Nanobody replacements against a bacterial Hfq-related protein

The nanobody covers a surface of this bacterial Hfq-related domain-containing protein where a helix lies beside strands and their connecting loops, mixing greasy side chains with polar and charged ones. All structures and changes in binding described here come from computation, and none has been checked by experiment.

Target sequence: MATTDFDTSLPSIRQVQNLIKQAAVVEFKLVTGDLLTGKVLWQDPGCVCIADENNQQTTIWKQAIAYFKPKV

Starting nanobody: QVQLQESGGGLVQAGSSLRLACAATGSSLNVPEMGWYRQAPGKQRGMVAIIVNNGGKRYADSVKGRFTISRDNAKNTVYLQMNSLKPEDTATYYCHALVYYDLDERYFALQYWGQGTQVTVSS

The predicted pose of the binder on its target:
């Protein structure tokens, strides 16, 4: 079974990897209009996963993200 | 695989103390954060105390001054000393660990939760 790897040569993938390494708190604006804030835990080609201040986990489909920005 | 094993819950009278323990077991773990959360029936799970590997601690306001979190980094074990217990502290207490991985430069973090231990404080 082949696992699809993400391409870290892409700046967007590298940016999220750095946010994970830094345990950065990030705001995600969804195309639904929702604003989600959390520490970025992991990503794969289709998703990013965040934890809020109570460590409640939310997996966000990347296609549902309008934009994100570090909160600092 | 990471497993969290909790101990120390029970039934006690108000004013008593209890000490909870939770060990994270697995090979070569990087566990920068561990903590305790609690959930009473009909309520959402809430943070009680968090401790990071450099010794930084954070507490819920309702337990400050009564509860003390500590950890043994060598054993990846977190403790919660609960003094001056009140009936309002009655809940299922869950251990939490944040574990970091670096697999071929694919950096990610996963959360792990214990099965919970019941703490019941009678008046």

Numbering runs sequentially along each chain, not by an antibody scheme. Replacements are always in the binder, and each mutant is built on and compared with the incumbent, the best design so far.

At the start, binder Glu33 in CDR1 forms a salt bridge with target Lys39, and framework Tyr37 hydrogen-bonds to target Asn55. CDR3 supplies most other contacts, reaching the target's helix at Gln17, Ile20 and Lys21 and its strands at Lys39, Leu41, Trp42, Asn55 and Gln57.

The first mutant takes alanine 109 to glycine in CDR3, and predicted binding is weaker. Ala109 packs against target Leu41 and shares a backbone hydrogen bond with it, whereas the mutant has no reliable pose. Losing the methyl group may both remove packing and loosen the backbone.

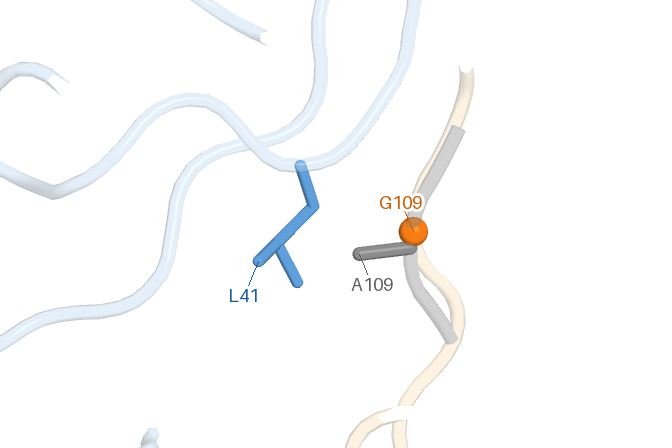
Alanine 109 to glycine beside target Leu41, with the old side chain gray, the new orange and target residues blue. The close-ups each come from a single predicted structure, whose polar contacts are dashed; some don't hold up in repeat predictions, and the text doesn't count them.

Arginine 58 to alanine in CDR2, with tyrosine 100 to arginine, tyrosine 107 to phenylalanine and phenylalanine 108 to tryptophan in CDR3, comes out far behind in the prediction. In the incumbent, Tyr107 lies against the target helix and Phe108 against target Trp42, while the other two only graze the target. The mutant cannot be placed confidently, and no single cause is separable.

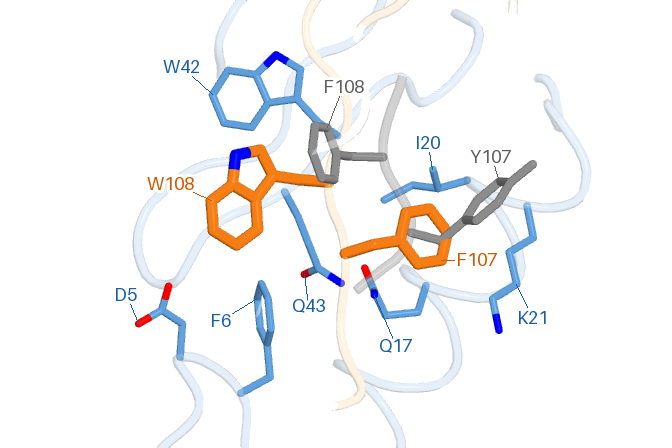
Tyrosine 107 to phenylalanine and phenylalanine 108 to tryptophan near target Gln17, Ile20, Lys21 and Trp42.

With aspartate 104 to glycine in CDR3, the modelled interface improves, and this mutant becomes the incumbent. Neither residue holds a steady target contact, so the effect is presumably indirect, perhaps from easier turning of the loop.

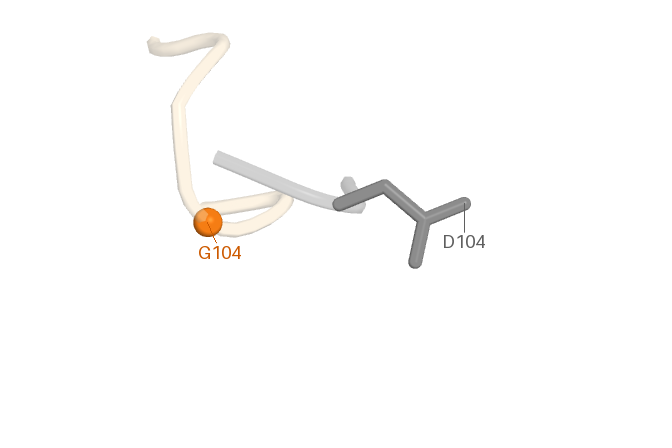
Aspartate 104 to glycine, with the old binder overlaid on the new pose and no target residue close enough to draw.

Arginine 58 to tyrosine, glutamate 105 to tyrosine, tyrosine 107 to leucine and glutamine 111 to histidine give what is expected to be a much weaker binder. The incumbent hydrogen-bonds through Arg58 to the backbone of target Glu53, through Glu105 to Thr8, and through Gln111 to Asn55 and Gln57. Changing all these partners along with the helix-packing tyrosine leaves no dependable pose.

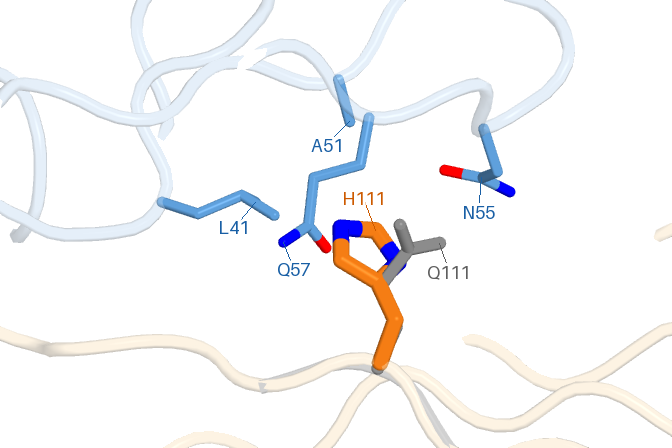
Glutamine 111 to histidine, overlaid on the earlier pose, near target Leu41, Asn55 and Gln57.

Phenylalanine 108 to glutamate makes binding less likely, by the model. Glutamate still rests on target Trp42, and binder Tyr107 gains packing on target Gln17. A carboxylate may be a poorer neighbour for tryptophan than an aromatic ring in this background.

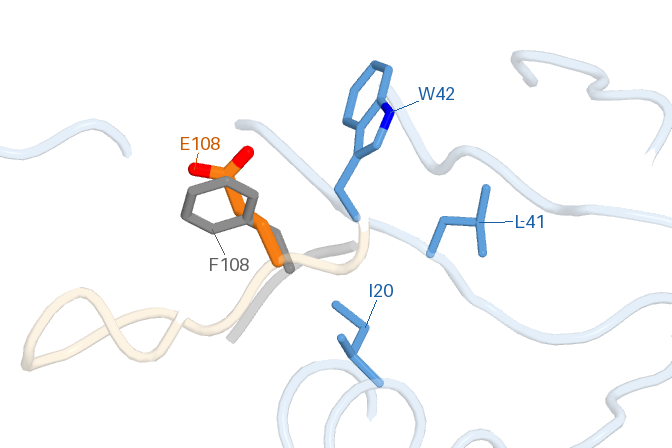
Phenylalanine 108 to glutamate near target Ile20, Leu41 and Trp42.

For arginine 106 to glutamine, tyrosine 107 to methionine, phenylalanine 108 to tryptophan and leucine 110 to histidine, the modelled interface deteriorates sharply. The incumbent's Arg106 packs on target Phe6 and hydrogen-bonds to the Gln43 backbone, while its neighbours meet the helix and Trp42. With this CDR3 stretch rewritten, the pose is too uncertain to read.

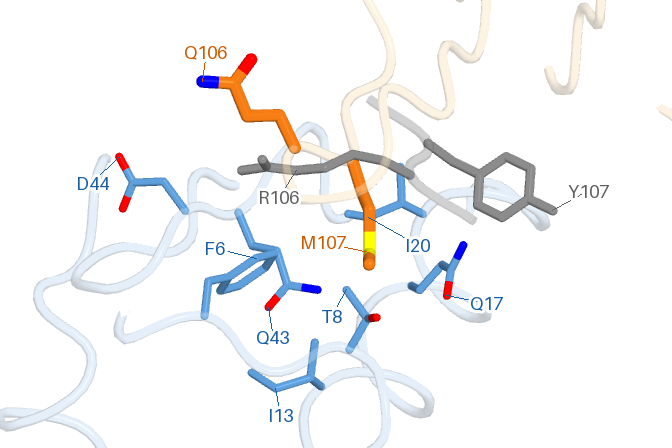
Tyrosine 107 to methionine and arginine 106 to glutamine near target Phe6, Thr8, Gln17 and Gln43.

Tyrosine 100 to leucine leaves predicted binding about level, and the incumbent stays. Tyrosine only brushes target Ile20, Ala23 and Lys39, whereas leucine packs on Ile20 and Lys21. An aliphatic side chain seems to fit the helix, without a clear advantage by itself.

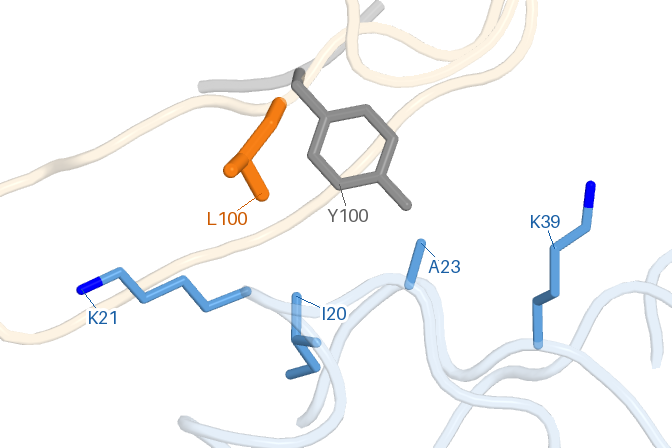
Tyrosine 100 to leucine near target Ile20, Lys21, Ala23 and Lys39.

Proline 32 to isoleucine in CDR1 comes out behind in the prediction. Isoleucine packs on target Ala23, where proline had no steady contact, and binder Tyr37 and Tyr107 also gain packing. However, binder Gln111 loses its hydrogen bond to target Gln57, which may offset those gains.

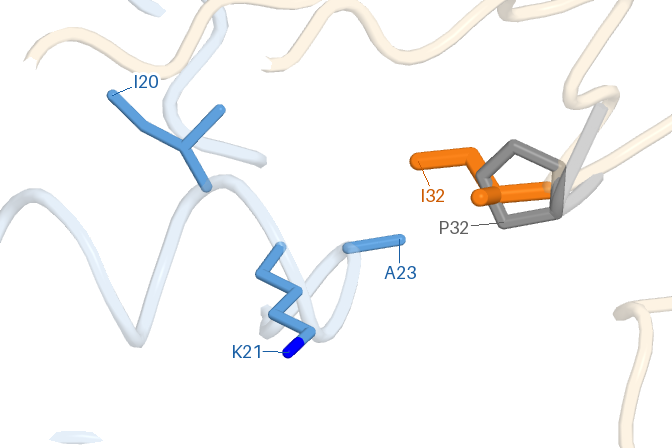
Proline 32 to isoleucine, with the old binder overlaid on the new pose, near target Ile20, Lys21 and Ala23.

Combining leucine 98 to glycine, tyrosine 100 to asparagine, glutamate 105 to aspartate and tyrosine 107 to phenylalanine makes predicted binding much weaker. Phe107 keeps the helix packing, but Gly98 gives up target Lys39, Asn100 has no steady contact, and the shorter Asp105 loses the hydrogen bond to target Thr8. Binder Gln111 also loses both its hydrogen bonds. The smaller side chains plausibly leave the loop poorly supported.

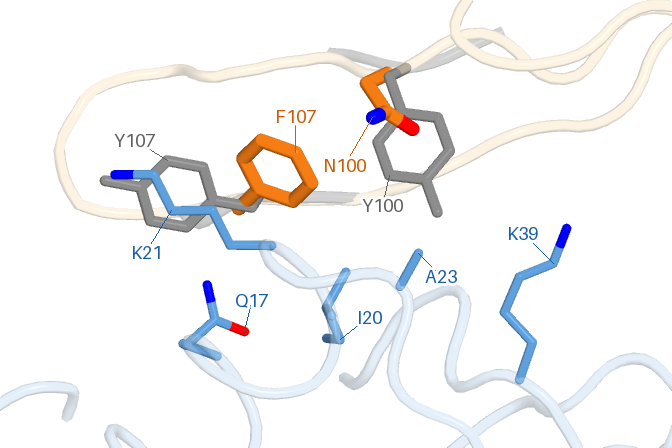
Tyrosine 107 to phenylalanine and tyrosine 100 to asparagine near target Gln17, Ile20, Lys21 and Lys39.

Serine 28 to aspartate, proline 32 to isoleucine, tyrosine 100 to leucine and leucine 110 to histidine together come out ahead in the prediction, and all four carry forward. Ile32 packs on target Ala23 and Leu100 on Ile20 and Lys21, while Asp28 and His110 have no steady contact. Binder Glu33, Arg106 and Tyr107 gain packing, although hydrogen bonds to target Thr8 and Gln57 and Gln111's packing on Leu41 disappear. Neither Ile32 nor Leu100 helped alone, so they may cooperate or depend on the other two replacements.

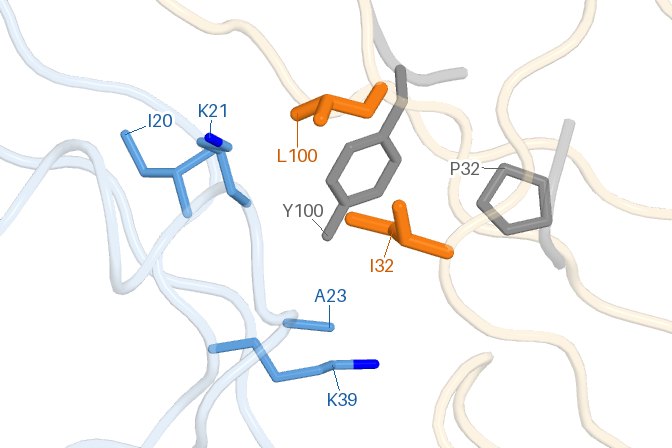
Tyrosine 100 to leucine and proline 32 to isoleucine near target Ile20, Lys21, Ala23 and Lys39.

With asparagine 30 to aspartate in CDR1, lysine 57 to isoleucine in CDR2 and phenylalanine 108 to glutamate, predicted binding is stronger, and all three join the incumbent. Positions 30 and 57 have no steady contact before or after, Glu108 stays on target Trp42, and binder Tyr107 loses its packing on target Ile20. These contacts do not explain the gain. Glu108 was unfavorable alone earlier, so it may be either helpful or merely tolerated here.

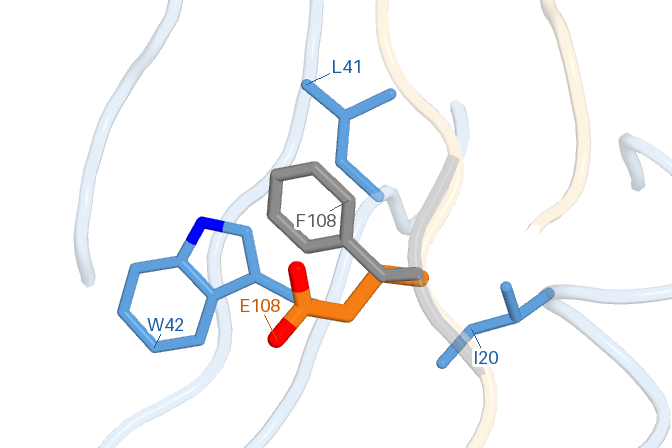
Phenylalanine 108 to glutamate in the triple mutant, near target Ile20, Leu41 and Trp42.

Alanine 109 to valine is expected to give a weaker binder. Valine keeps both contacts with target Leu41 and reaches Ile20, but binder Leu100 loses its packing on Ile20 and Glu33 its packing on Lys39. Taken with the glycine result, this suggests a space suited to one methyl group.

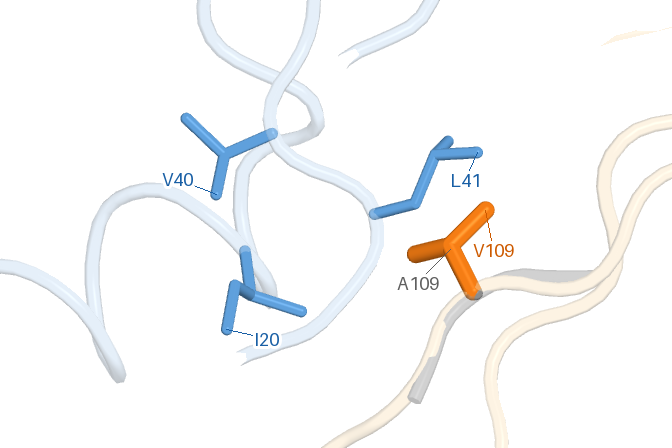
Alanine 109 to valine near target Ile20, Val40 and Leu41.

The mutant with arginine 58 to glutamine, leucine 98 to methionine, leucine 100 to isoleucine and tyrosine 107 to alanine is far less likely to bind, by the model. Position 58 has no steady contact either way. Met98 shifts from target Lys39 to Leu41, Ile100 keeps Ile20 but loses Lys21, and Ala107 still touches Lys21. Binder Glu105 gains packing on target Thr8 but loses a backbone hydrogen bond to Gln17. Thinner coverage of the helix may contribute.

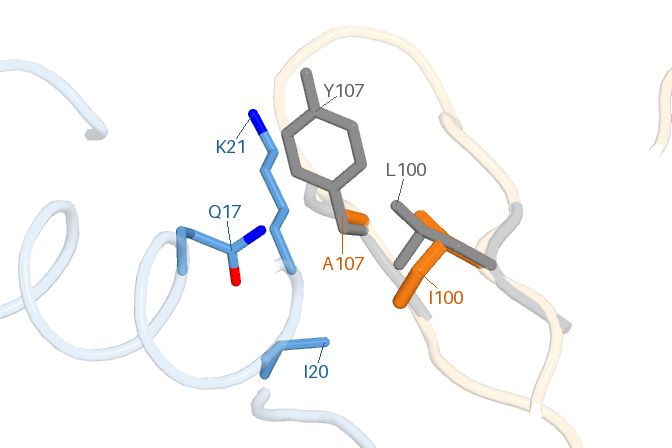
Tyrosine 107 to alanine and leucine 100 to isoleucine near target Gln17, Ile20 and Lys21.

After glutamate 33 to glycine, leucine 100 to tyrosine, tyrosine 107 to methionine and glutamine 111 to arginine, the modelled interface deteriorates greatly. Tyr100 adds a hydrogen bond to target Gln17, Met107 moves toward Phe6, Thr8 and Gln43, and Arg111 adds contacts with Asn55 and Gln57. Yet the salt bridge to target Lys39 vanishes, as does binder His96's packing on Asn55. The lost charge pair is a plausible cause, though not an isolated one.

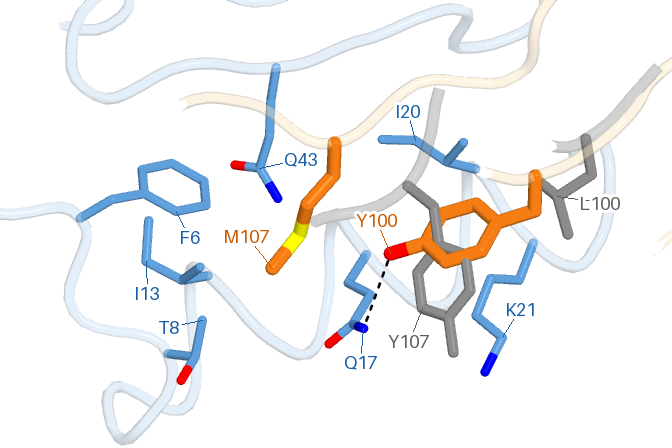
Tyrosine 107 to methionine and leucine 100 to tyrosine near target Phe6, Gln17, Ile20, Lys21 and Gln43.

Isoleucine 32 to proline, valine 52 to threonine in CDR2 and glutamine 111 to serine weaken predicted binding. Proline keeps the packing on target Ala23, and Thr52 loses only a glancing contact. Serine seems too short to reproduce glutamine's packing on target Leu41 and hydrogen bond to the Asn55 backbone. New framework contacts with target Glu53 and Asn54 apparently do not compensate.

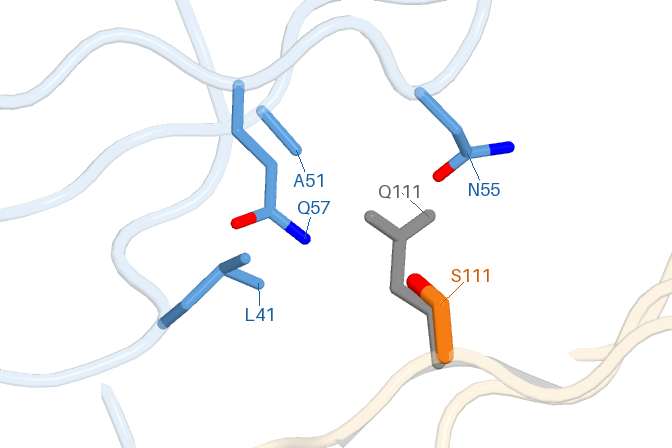
Glutamine 111 to serine near target Leu41, Asn55 and Gln57.

Leucine 98 to isoleucine, tyrosine 107 to arginine and alanine 109 to proline fall far behind in the prediction. The old residues meet target Lys39, Lys21 and Leu41 respectively, but no trustworthy pose emerges for the mutant. Proline has no backbone NH to offer Leu41, and arginine could repel Lys21, so either may contribute.

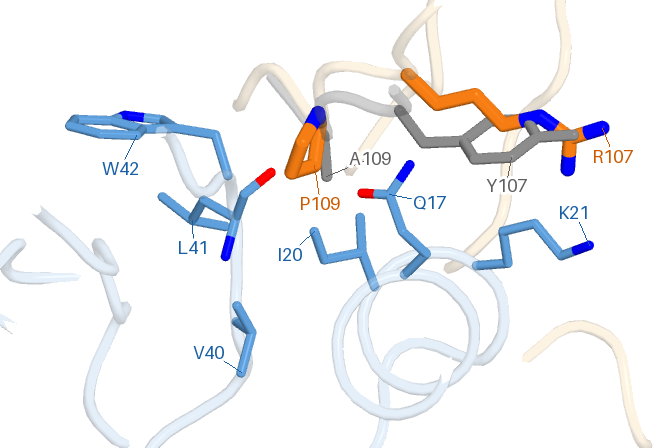
Alanine 109 to proline and tyrosine 107 to arginine, overlaid on the earlier pose, near target Ile20, Lys21 and Leu41.

Isoleucine 32 to histidine lowers the modelled likelihood of binding. Both residues pack on target Ala23, but binder Glu33 loses its packing on target Lys39, and a backbone hydrogen bond to target Gln17 passes from Glu105 to Tyr107. The polar ring may suit this small nonpolar contact less well.

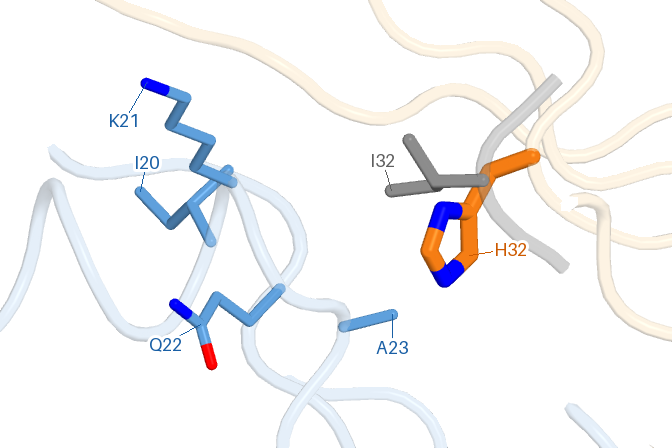
Isoleucine 32 to histidine near target Ile20, Lys21, Gln22 and Ala23.

The best design overall carries Asp28, Asp30, Ile32, Ile57, Leu100, Gly104, Glu108 and His110. It comes out far ahead of the start in the prediction, with moderate confidence in its interface.

Final nanobody: QVQLQESGGGLVQAGSSLRLACAATGSDLDVIEMGWYRQAPGKQRGMVAIIVNNGGIRYADSVKGRFTISRDNAKNTVYLQMNSLKPEDTATYYCHALVLYDLGERYEAHQYWGQGTQVTVSS

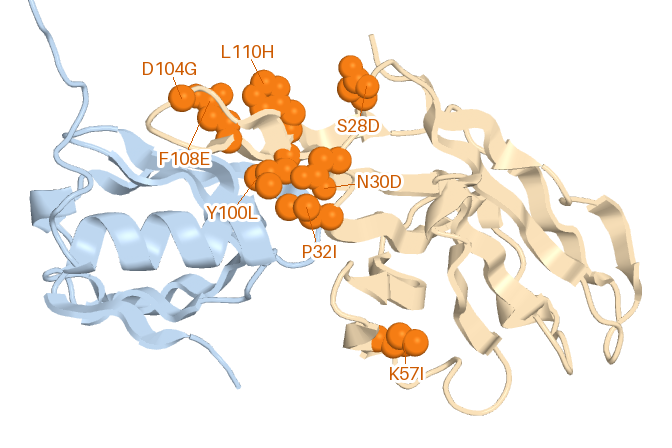
The final complex, with the target pale blue, the binder pale orange and side chains that differ from the start as orange spheres.

The predictions favor a binder that pairs backbones with target Leu41 through Ala109, where both glycine and valine fare worse. The favored design meets target Lys39 with acidic Glu33 and nonpolar Leu98, and surrounds target Asn55 with Tyr37, His96, Trp113 and a long, polar Gln111. It covers the target helix and adjacent Ala23 with Leu100, Tyr107 and Ile32, although the replacements at 32 and 100 help only as part of a combination. Binder Glu105 bonds to target Gln17 through the backbone, Arg106 rests on Phe6, and position 108 meets Trp42, with glutamate acceptable there depending on background. Glycine is favored at 104, away from the target.

The predictions argue against histidine at 32 and against rewriting several CDR3 contacts at once. Every mutant replacing Tyr107 falls far behind, though that position is never changed alone. Added contacts appear to be a poor trade when they disturb those already in place.